# Designing a minibinder against elongation factor P

The target is elongation factor P from the Patescibacteria group: MIGSNELKPGVFFIYEDQPYQVLETHHLKMQQRRPVVQTKMKNVLNGKLYERNFAQSDLFELADIERQNVKFLYAHTRLPAGRQDEYWFSEENSPAKRFQLSEAVIGDSVKFLKPNTICQALLFNGLVINIELPVKMEFRVVEAPPAIRGDTAQGGVKQVKLENGAQINVPLFINQDDTIRINTESGEYVERVSKS

The starting design is an 88-residue minibinder: MSYEERRQSYRAQARGLRAIIRPIKAEIRALERQLARAGGRRAAEIRRQLAAVRARLRAYNRAAMRVLIQKIDLLDEHERRQRRQQQQ

Predicted structure:
Amino acid sequence: MIGSNELKPGVFFIYEDQPYQVLETHHLKMQQRRPVVQTKMKNVLNGKLYERNFAQSDLFELADIERQNVKFLYAHTRLPAGRQDEYWFSEENSPAKRFQLSEAVIGDSVKFLKPNTICQALLFNGLVINIELPVKMEFRVVEAPPAIRGDTAQGGVKQVKLENGAQINVPLFINQDDTIRINTESGEYVERVSKS
Amino acid sequence: MSYEERRQSYRAQARGLRAIIRPIKAEIRALERQLARAGGRRAAEIRRQLAAVRARLRAYNRAAMRVLIQKIDLLDEHERRQRRQQQQ
Repeated sequence: MIGSNELKPGVFFIYEDQPYQVLETHHLKMQQRRPVVQTKMKNVLNGKLYERNFAQSDLFELADIERQNVKFLYAHTRLPAGRQDEYWFSEENSPAKRFQLSEAVIGDSVKFLKPNTICQALLFNGLVINIELPVKMEFRVVEAPPAIRGDTAQGGVKQVKLENGAQINVPLFINQDDTIRINTESGEYVERVSKS
Repeated sequence: MSYEERRQSYRAQARGLRAIIRPIKAEIRALERQLARAGGRRAAEIRRQLAAVRARLRAYNRAAMRVLIQKIDLLDEHERRQRRQQQQ
């Protein structure tokens, strides 16, 4: 059991017998009212977003989330109109046991998927509800524009294309064929790992 | 039956299944701890026990998921009805 003051972003809990993930919380103190915890949360089974105000005395069960290592294999992205892209994974220790996930389950992490990445599948009652990538991942830069004369201004960035097709902003000194490290949670450049 | 009565019925079913599942998961954790310290024939016996308990868990997980999906369907229909009523 946890109290509403323990609902922090990323926590999985049971509300009205459904599993939710906390997205944001704000502690509100109103004149002549008891404090409340304003909570933005997602039902992990249908992806819908809700806001609820909880009293500080409210108690919740944590949702029992299991984690399993899985490997991203490939995506089927050129499907007929009306079909969503399919993202295929295998269990780490059972390569023949393959399963697919939709972009809705993967969320923003889809941007940084690349083949053979080991990530964690999050399961609720045997159903994969989310994927967590390694916090830091390395990518080769496949396209980078040259530095522009005006980029001597402090803090300049440029957009580059990574080996998996993603585009991100990097420092001006990054070149094509460099390998860079990215924080997959923030989506931001961390450091250059190697020069071409 | 009213939306609220149906919602409370699914709530009771979900709670009942969670109460059944919780001790099954505890039993699995206990067996896993025993397995980590065991070898030979004892380890093989614990693995057989784990297989049986895990099969029970899968069955109750399926039942629990059916109830949760039924509740989601109820909520979705209720929301669609509310939206249509607001447009009238």

The binder meets the target with two helices. Helix 1 presents arginines and a lysine to an acidic stretch of surface formed by the target's E16, D17, E61 and D64. Helix 2 lies across the target's L45, F124 and L127, with polar Q18, N46, K48 and N125 alongside.

Every structure here, and every gain or loss in binding, is a computational estimate rather than a measurement. Each variant is built on the best design so far, called the parent, and compared with it. Mutations always refer to the binder.

## Target D17 and the face of helix 2

Should we expect R11L to boost binding? The binder's R11, on helix 1, rests against the target's D17 and forms a salt bridge with it. No, expect a steep decline. The model cannot place this variant on the target with confidence, so there are no new contacts to interpret. Leucine cannot pair with a carboxylate, which probably makes it a poor neighbor for D17. The starting design remains the parent.

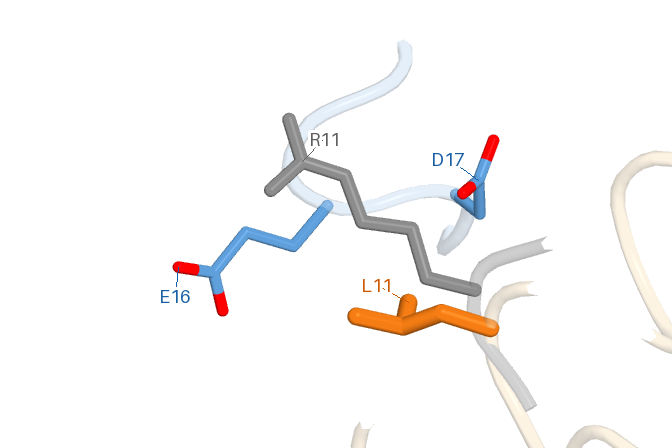
R11L beside the target's E16 and D17, with the old side chain in gray, the new one in orange and target residues in blue. The close-ups each come from a single predicted structure, whose polar contacts are dashed; the discussion ignores those that don't recur across predictions.

Which binds more strongly, I72Q or the parent? The binder's I72, on helix 2, sits against the target's L45 and N46. The variant is predicted to be stronger. Q72 lies against the target's Q18 and hydrogen-bonds to N43 and Y50, suggesting that an amide suits this polar edge of the site. Elsewhere, the binder's K71 gains a salt bridge to the target's E16, while R11 and R15 lose theirs to D17. I72Q is carried forward.

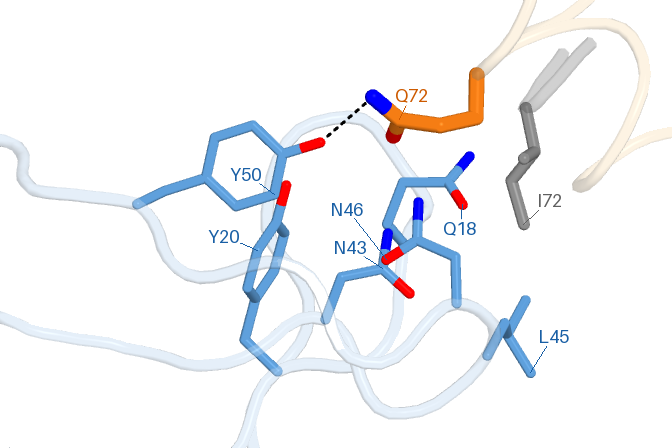
I72Q among the target's Q18, N43, L45, N46 and Y50.

Does R41G/A64D help, hurt or make no difference? Both positions are on helix 2, where R41 has no consistent contact with the target and A64 only grazes the target's N125. The pair is predicted to hurt badly, and no reliable binding arrangement emerges. Glycine may loosen the helix and aspartate may be unwelcome at the interface, but this variant cannot separate the two.

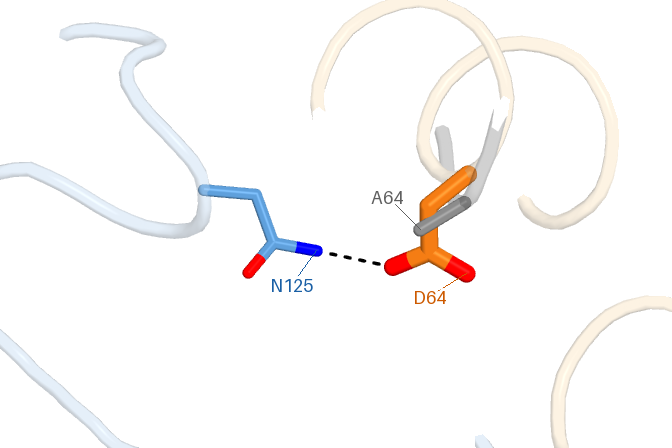
The A64D mutation of R41G/A64D, next to the target's N125.

What happens when the binder carries A64D alone, replacing the alanine that brushes the target's N125? Binding probably deteriorates sharply, so this mutation is enough for a large loss without R41G. The new aspartate hydrogen-bonds to N125, and the binder's R11 and R15 recover their salt bridges to D17. However, the binder's L68, K71 and Q72 lose contacts with the target's D17, E16 and Q18, respectively. Perhaps helix 2 shifts to accommodate the charge, at a cost the new hydrogen bond cannot repay. The parent keeps A64.

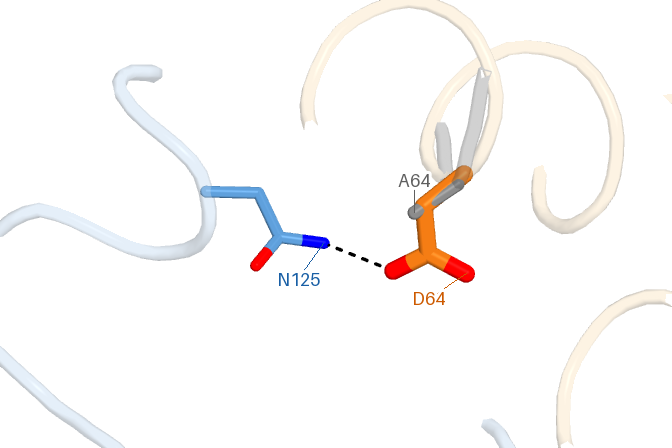
A64D next to the target's N125.

Does Q72F weaken or strengthen the association? The parent's Q72 touches the target's Q18 and hydrogen-bonds to N43 and Y50. The prediction is a severe weakening, with no dependable model of the complex. Phenylalanine cannot make those hydrogen bonds, but neither could the original isoleucine, which docked. The size and rigidity of the ring are therefore the likelier problem. Q72 stays.

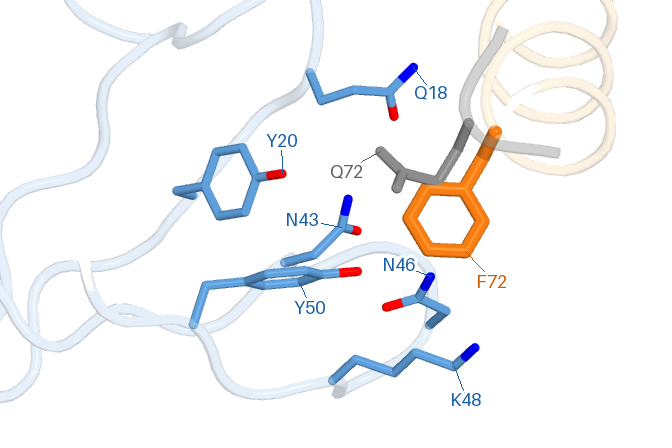
Q72F among the target's Q18, Y20, N43, N46, K48 and Y50.

## The target's D64 and E66

What's the verdict on K25G? The binder's K25, on helix 1, forms salt bridges with the target's D64 and E66. The computed verdict is strongly unfavorable, and the variant finds no convincing position on the target. Glycine removes the charged side chain and also tends to destabilize helices, so either effect could contribute.

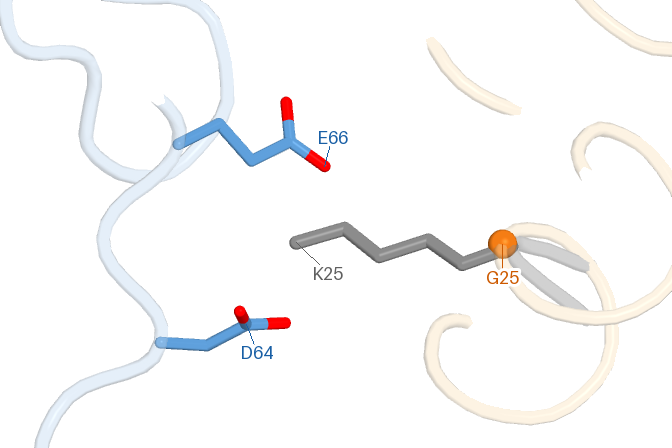
K25G near the target's D64 and E66, with the variant laid onto the parent's pose.

Should we expect a boost from K25H, which puts a ring in place of the lysine paired with the target's D64 and E66? No, expect a decline, though a smaller one than with glycine. H25 still touches those acids but forms no salt bridge. Other contacts reshuffle, with the binder's R11 and R15 pairing with D17 and R7 letting go of E16. Histidine is shorter than lysine and mostly uncharged at neutral pH, so the K25 variants together suggest that this spot wants a positive charge with reach. The parent retains K25.

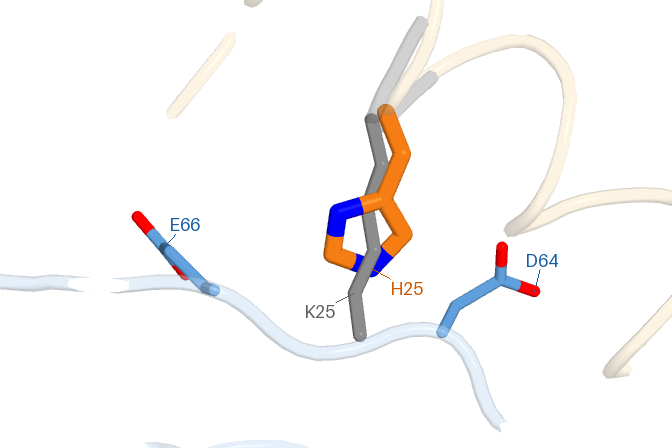
K25H near the target's D64 and E66, with the parent laid onto the variant's pose.

## Around the target's E16, D17 and Q18

How does Q72I/L75E rank against the parent? On helix 2, Q72 touches the target's Q18 and hydrogen-bonds to N43 and Y50, while L75 leans on the target's E16. The variant appears stronger in the model and becomes the parent. I72 nestles against Q18, L45 and N46, and E75 makes no lasting contact. On helix 1, R11 regains its salt bridge to D17 and touches E16, while R15 settles against D17.

Since Q72I restores the original residue, this design is simply the starting sequence plus L75E. It outranks a parent that had already beaten the start, so L75E appears useful, at least alongside isoleucine. E75's own contacts do not explain why.

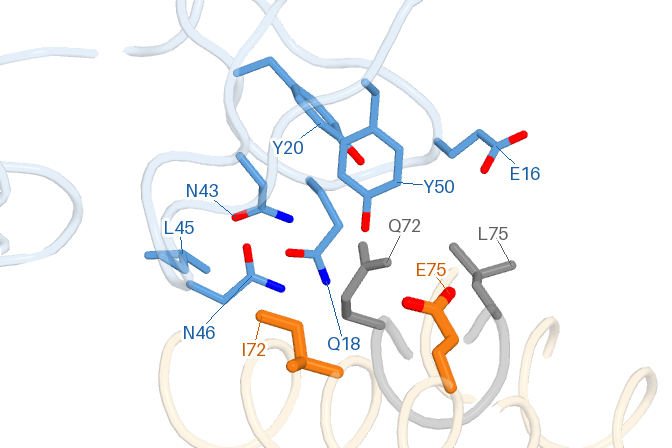
Q72I/L75E near the target's E16, Q18, N43, L45, N46 and Y50.

Is R7M/R18K helpful, harmful or neutral? On helix 1, R7 forms a salt bridge with the target's E16, while R18 touches I14 and bridges D17 and E61. The pair is predicted to be very harmful. M7 has no stable contact, K18 keeps only the link to E61, and the binder's R11 loses its hold on E16 and D17. The charged network seems to unravel, although neither mutation can be blamed individually. Both arginines stay.

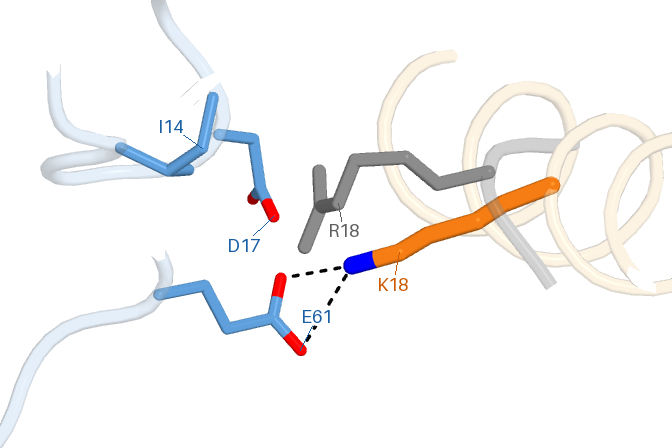
The R18K mutation of R7M/R18K, with the target's I14, D17 and E61.

What happens to binding with R15K? The binder's R15 lies against the target's D17 and forms a salt bridge with it. Binding probably worsens. K15 keeps the positive charge but hardly reaches D17. Arginine's longer side chain and broad guanidinium group likely fit this gap better, and the parent keeps it.

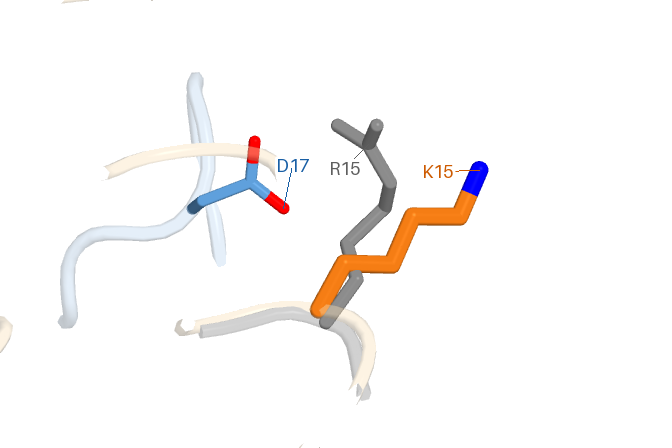
R15K beside the target's D17.

## The hydrophobic patch and the target's Q18

Does M65F loosen or tighten the complex? The binder's M65, on helix 2, spreads across the target's L45, F124, N125 and L127. The mutation is predicted to loosen it. Of those residues, F65 touches only L127, and a new hydrogen bond from the binder's N61 to N125 does not make up the difference. Flexible methionine can probably follow this surface in a way that a rigid ring cannot. M65 remains.

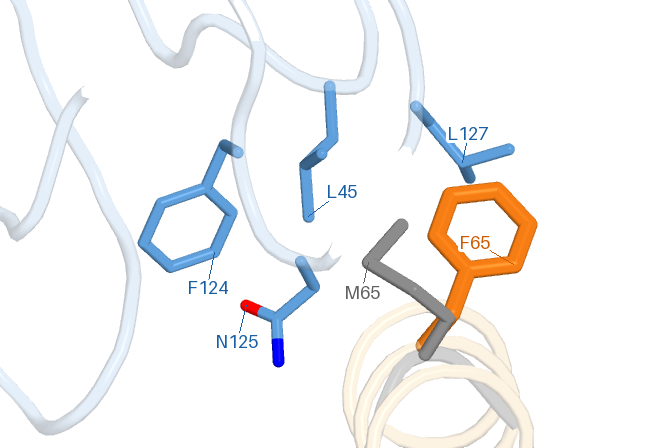
M65F at the target's L45, F124, N125 and L127.

What's the binding verdict on K71H? In the current parent, K71 on helix 2 rests against the target's Q18. The verdict is favorable, with stronger predicted binding. H71 hydrogen-bonds to Q18, and the binder's L68 gains contact with the target's P19. A compact polar ring may be a better partner for the glutamine amide than a long, mobile lysine. K71H joins the parent.

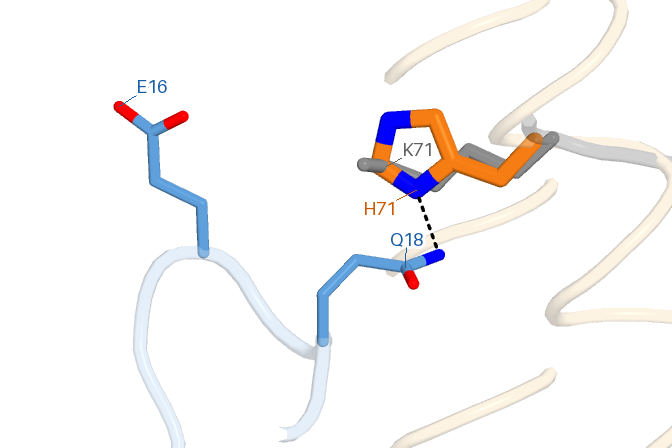
K71H near the target's E16 and Q18.

Should we expect L68P to improve binding? The binder's L68 makes a backbone hydrogen bond to the target's Q18, and fits against Q18, P19, L45 and F124. No, a decline is expected. P68 preserves the hydrogen bond but packs only against L45, and the binder's M65 loses contact with that same leucine. Proline covers less surface and may also distort helix 2. The parent keeps L68.

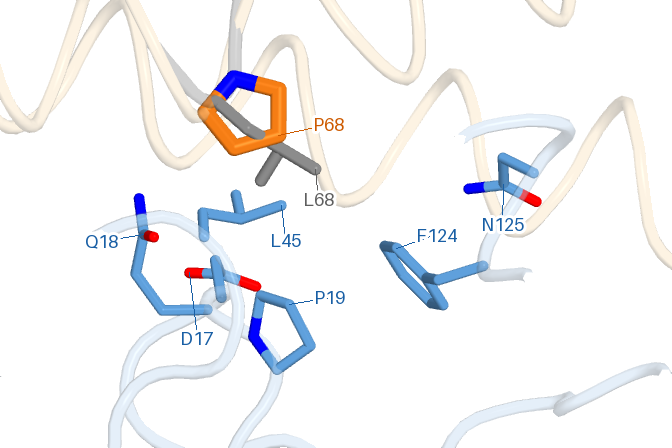
L68P among the target's Q18, P19, L45 and F124.

## Helix 1 along the acidic loop

Which holds the target more strongly, R15E or the parent, whose R15 packs and pairs with the target's D17? The parent does, according to the prediction. E15 puts a negative charge close to D17, so repulsion probably adds to the loss of the salt bridge. Since lysine also falls short here, the position seems to need arginine's shape as well as its charge.

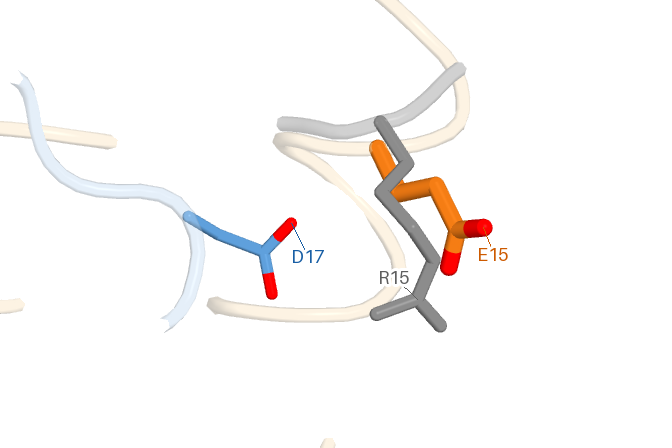
R15E beside the target's D17.

Does R11S/I21H help, hurt or leave binding unchanged? On helix 1, R11 touches the target's E16 and forms a salt bridge with D17, while I21 just skims N125. The pair is predicted to hurt. S11 makes only glancing contact with D17, and H21 remains marginal at N125. On helix 2, L68 loses the target's P19 and H71 loses its hydrogen bond to Q18. Losing R11 is a plausible cause, given the R11L result, but I21H could contribute too. Neither mutation is kept.

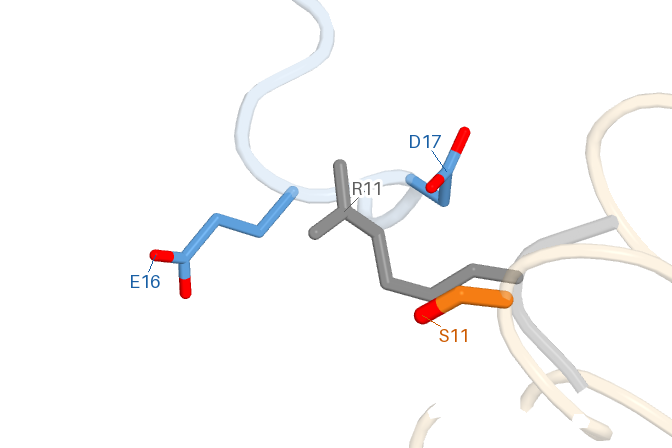
The R11S mutation of R11S/I21H, beside the target's E16 and D17.

## What this target wants

The best design overall differs from the start by K71H/L75E: MSYEERRQSYRAQARGLRAIIRPIKAEIRALERQLARAGGRRAAEIRRQLAAVRARLRAYNRAAMRVLIQHIDLEDEHERRQRRQQQQ

It is predicted to bind far better than the starting design, and its interface is modelled with confidence.

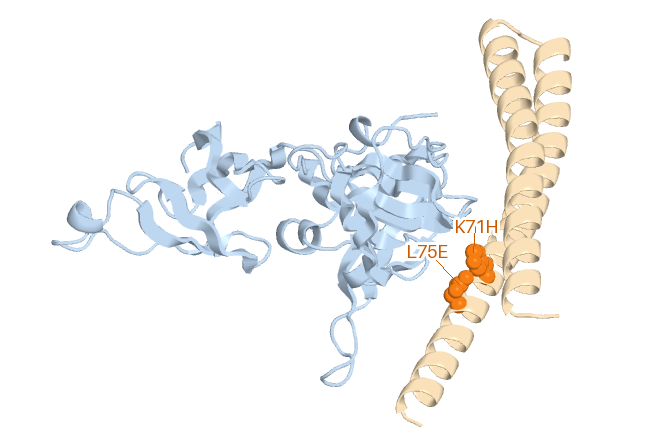
The final complex, with the target in pale blue, the binder in pale orange and the side chains that differ from the start as orange spheres.

On helix 1, the predictions favor long, positively charged side chains facing the target's acids. That means arginine at binder positions 11 and 15 for D17, and lysine at 25 for D64 and E66. R7 and R18, which reach E16, D17 and E61, matter at least as a pair. R22 also pairs with E61, but is untested.

On helix 2, they favor flexible M65 and aliphatic L68 over the target's patch around L45, F124 and L127, with histidine at 71 to hydrogen-bond to Q18. Position 72 accepts a medium-sized side chain, either isoleucine or glutamine, and the best design combines isoleucine with glutamate at 75. The binder's D76 and E79 pair with the target's K48, though neither is varied here.

The predictions argue against aromatic rings at binder positions 65 and 72, aspartate in place of the small A64, proline at 68, and removing or reversing the positive charges on helix 1. Even swapping arginine for lysine at 15 carries a predicted cost, so the favored side chains match this surface in shape as well as charge.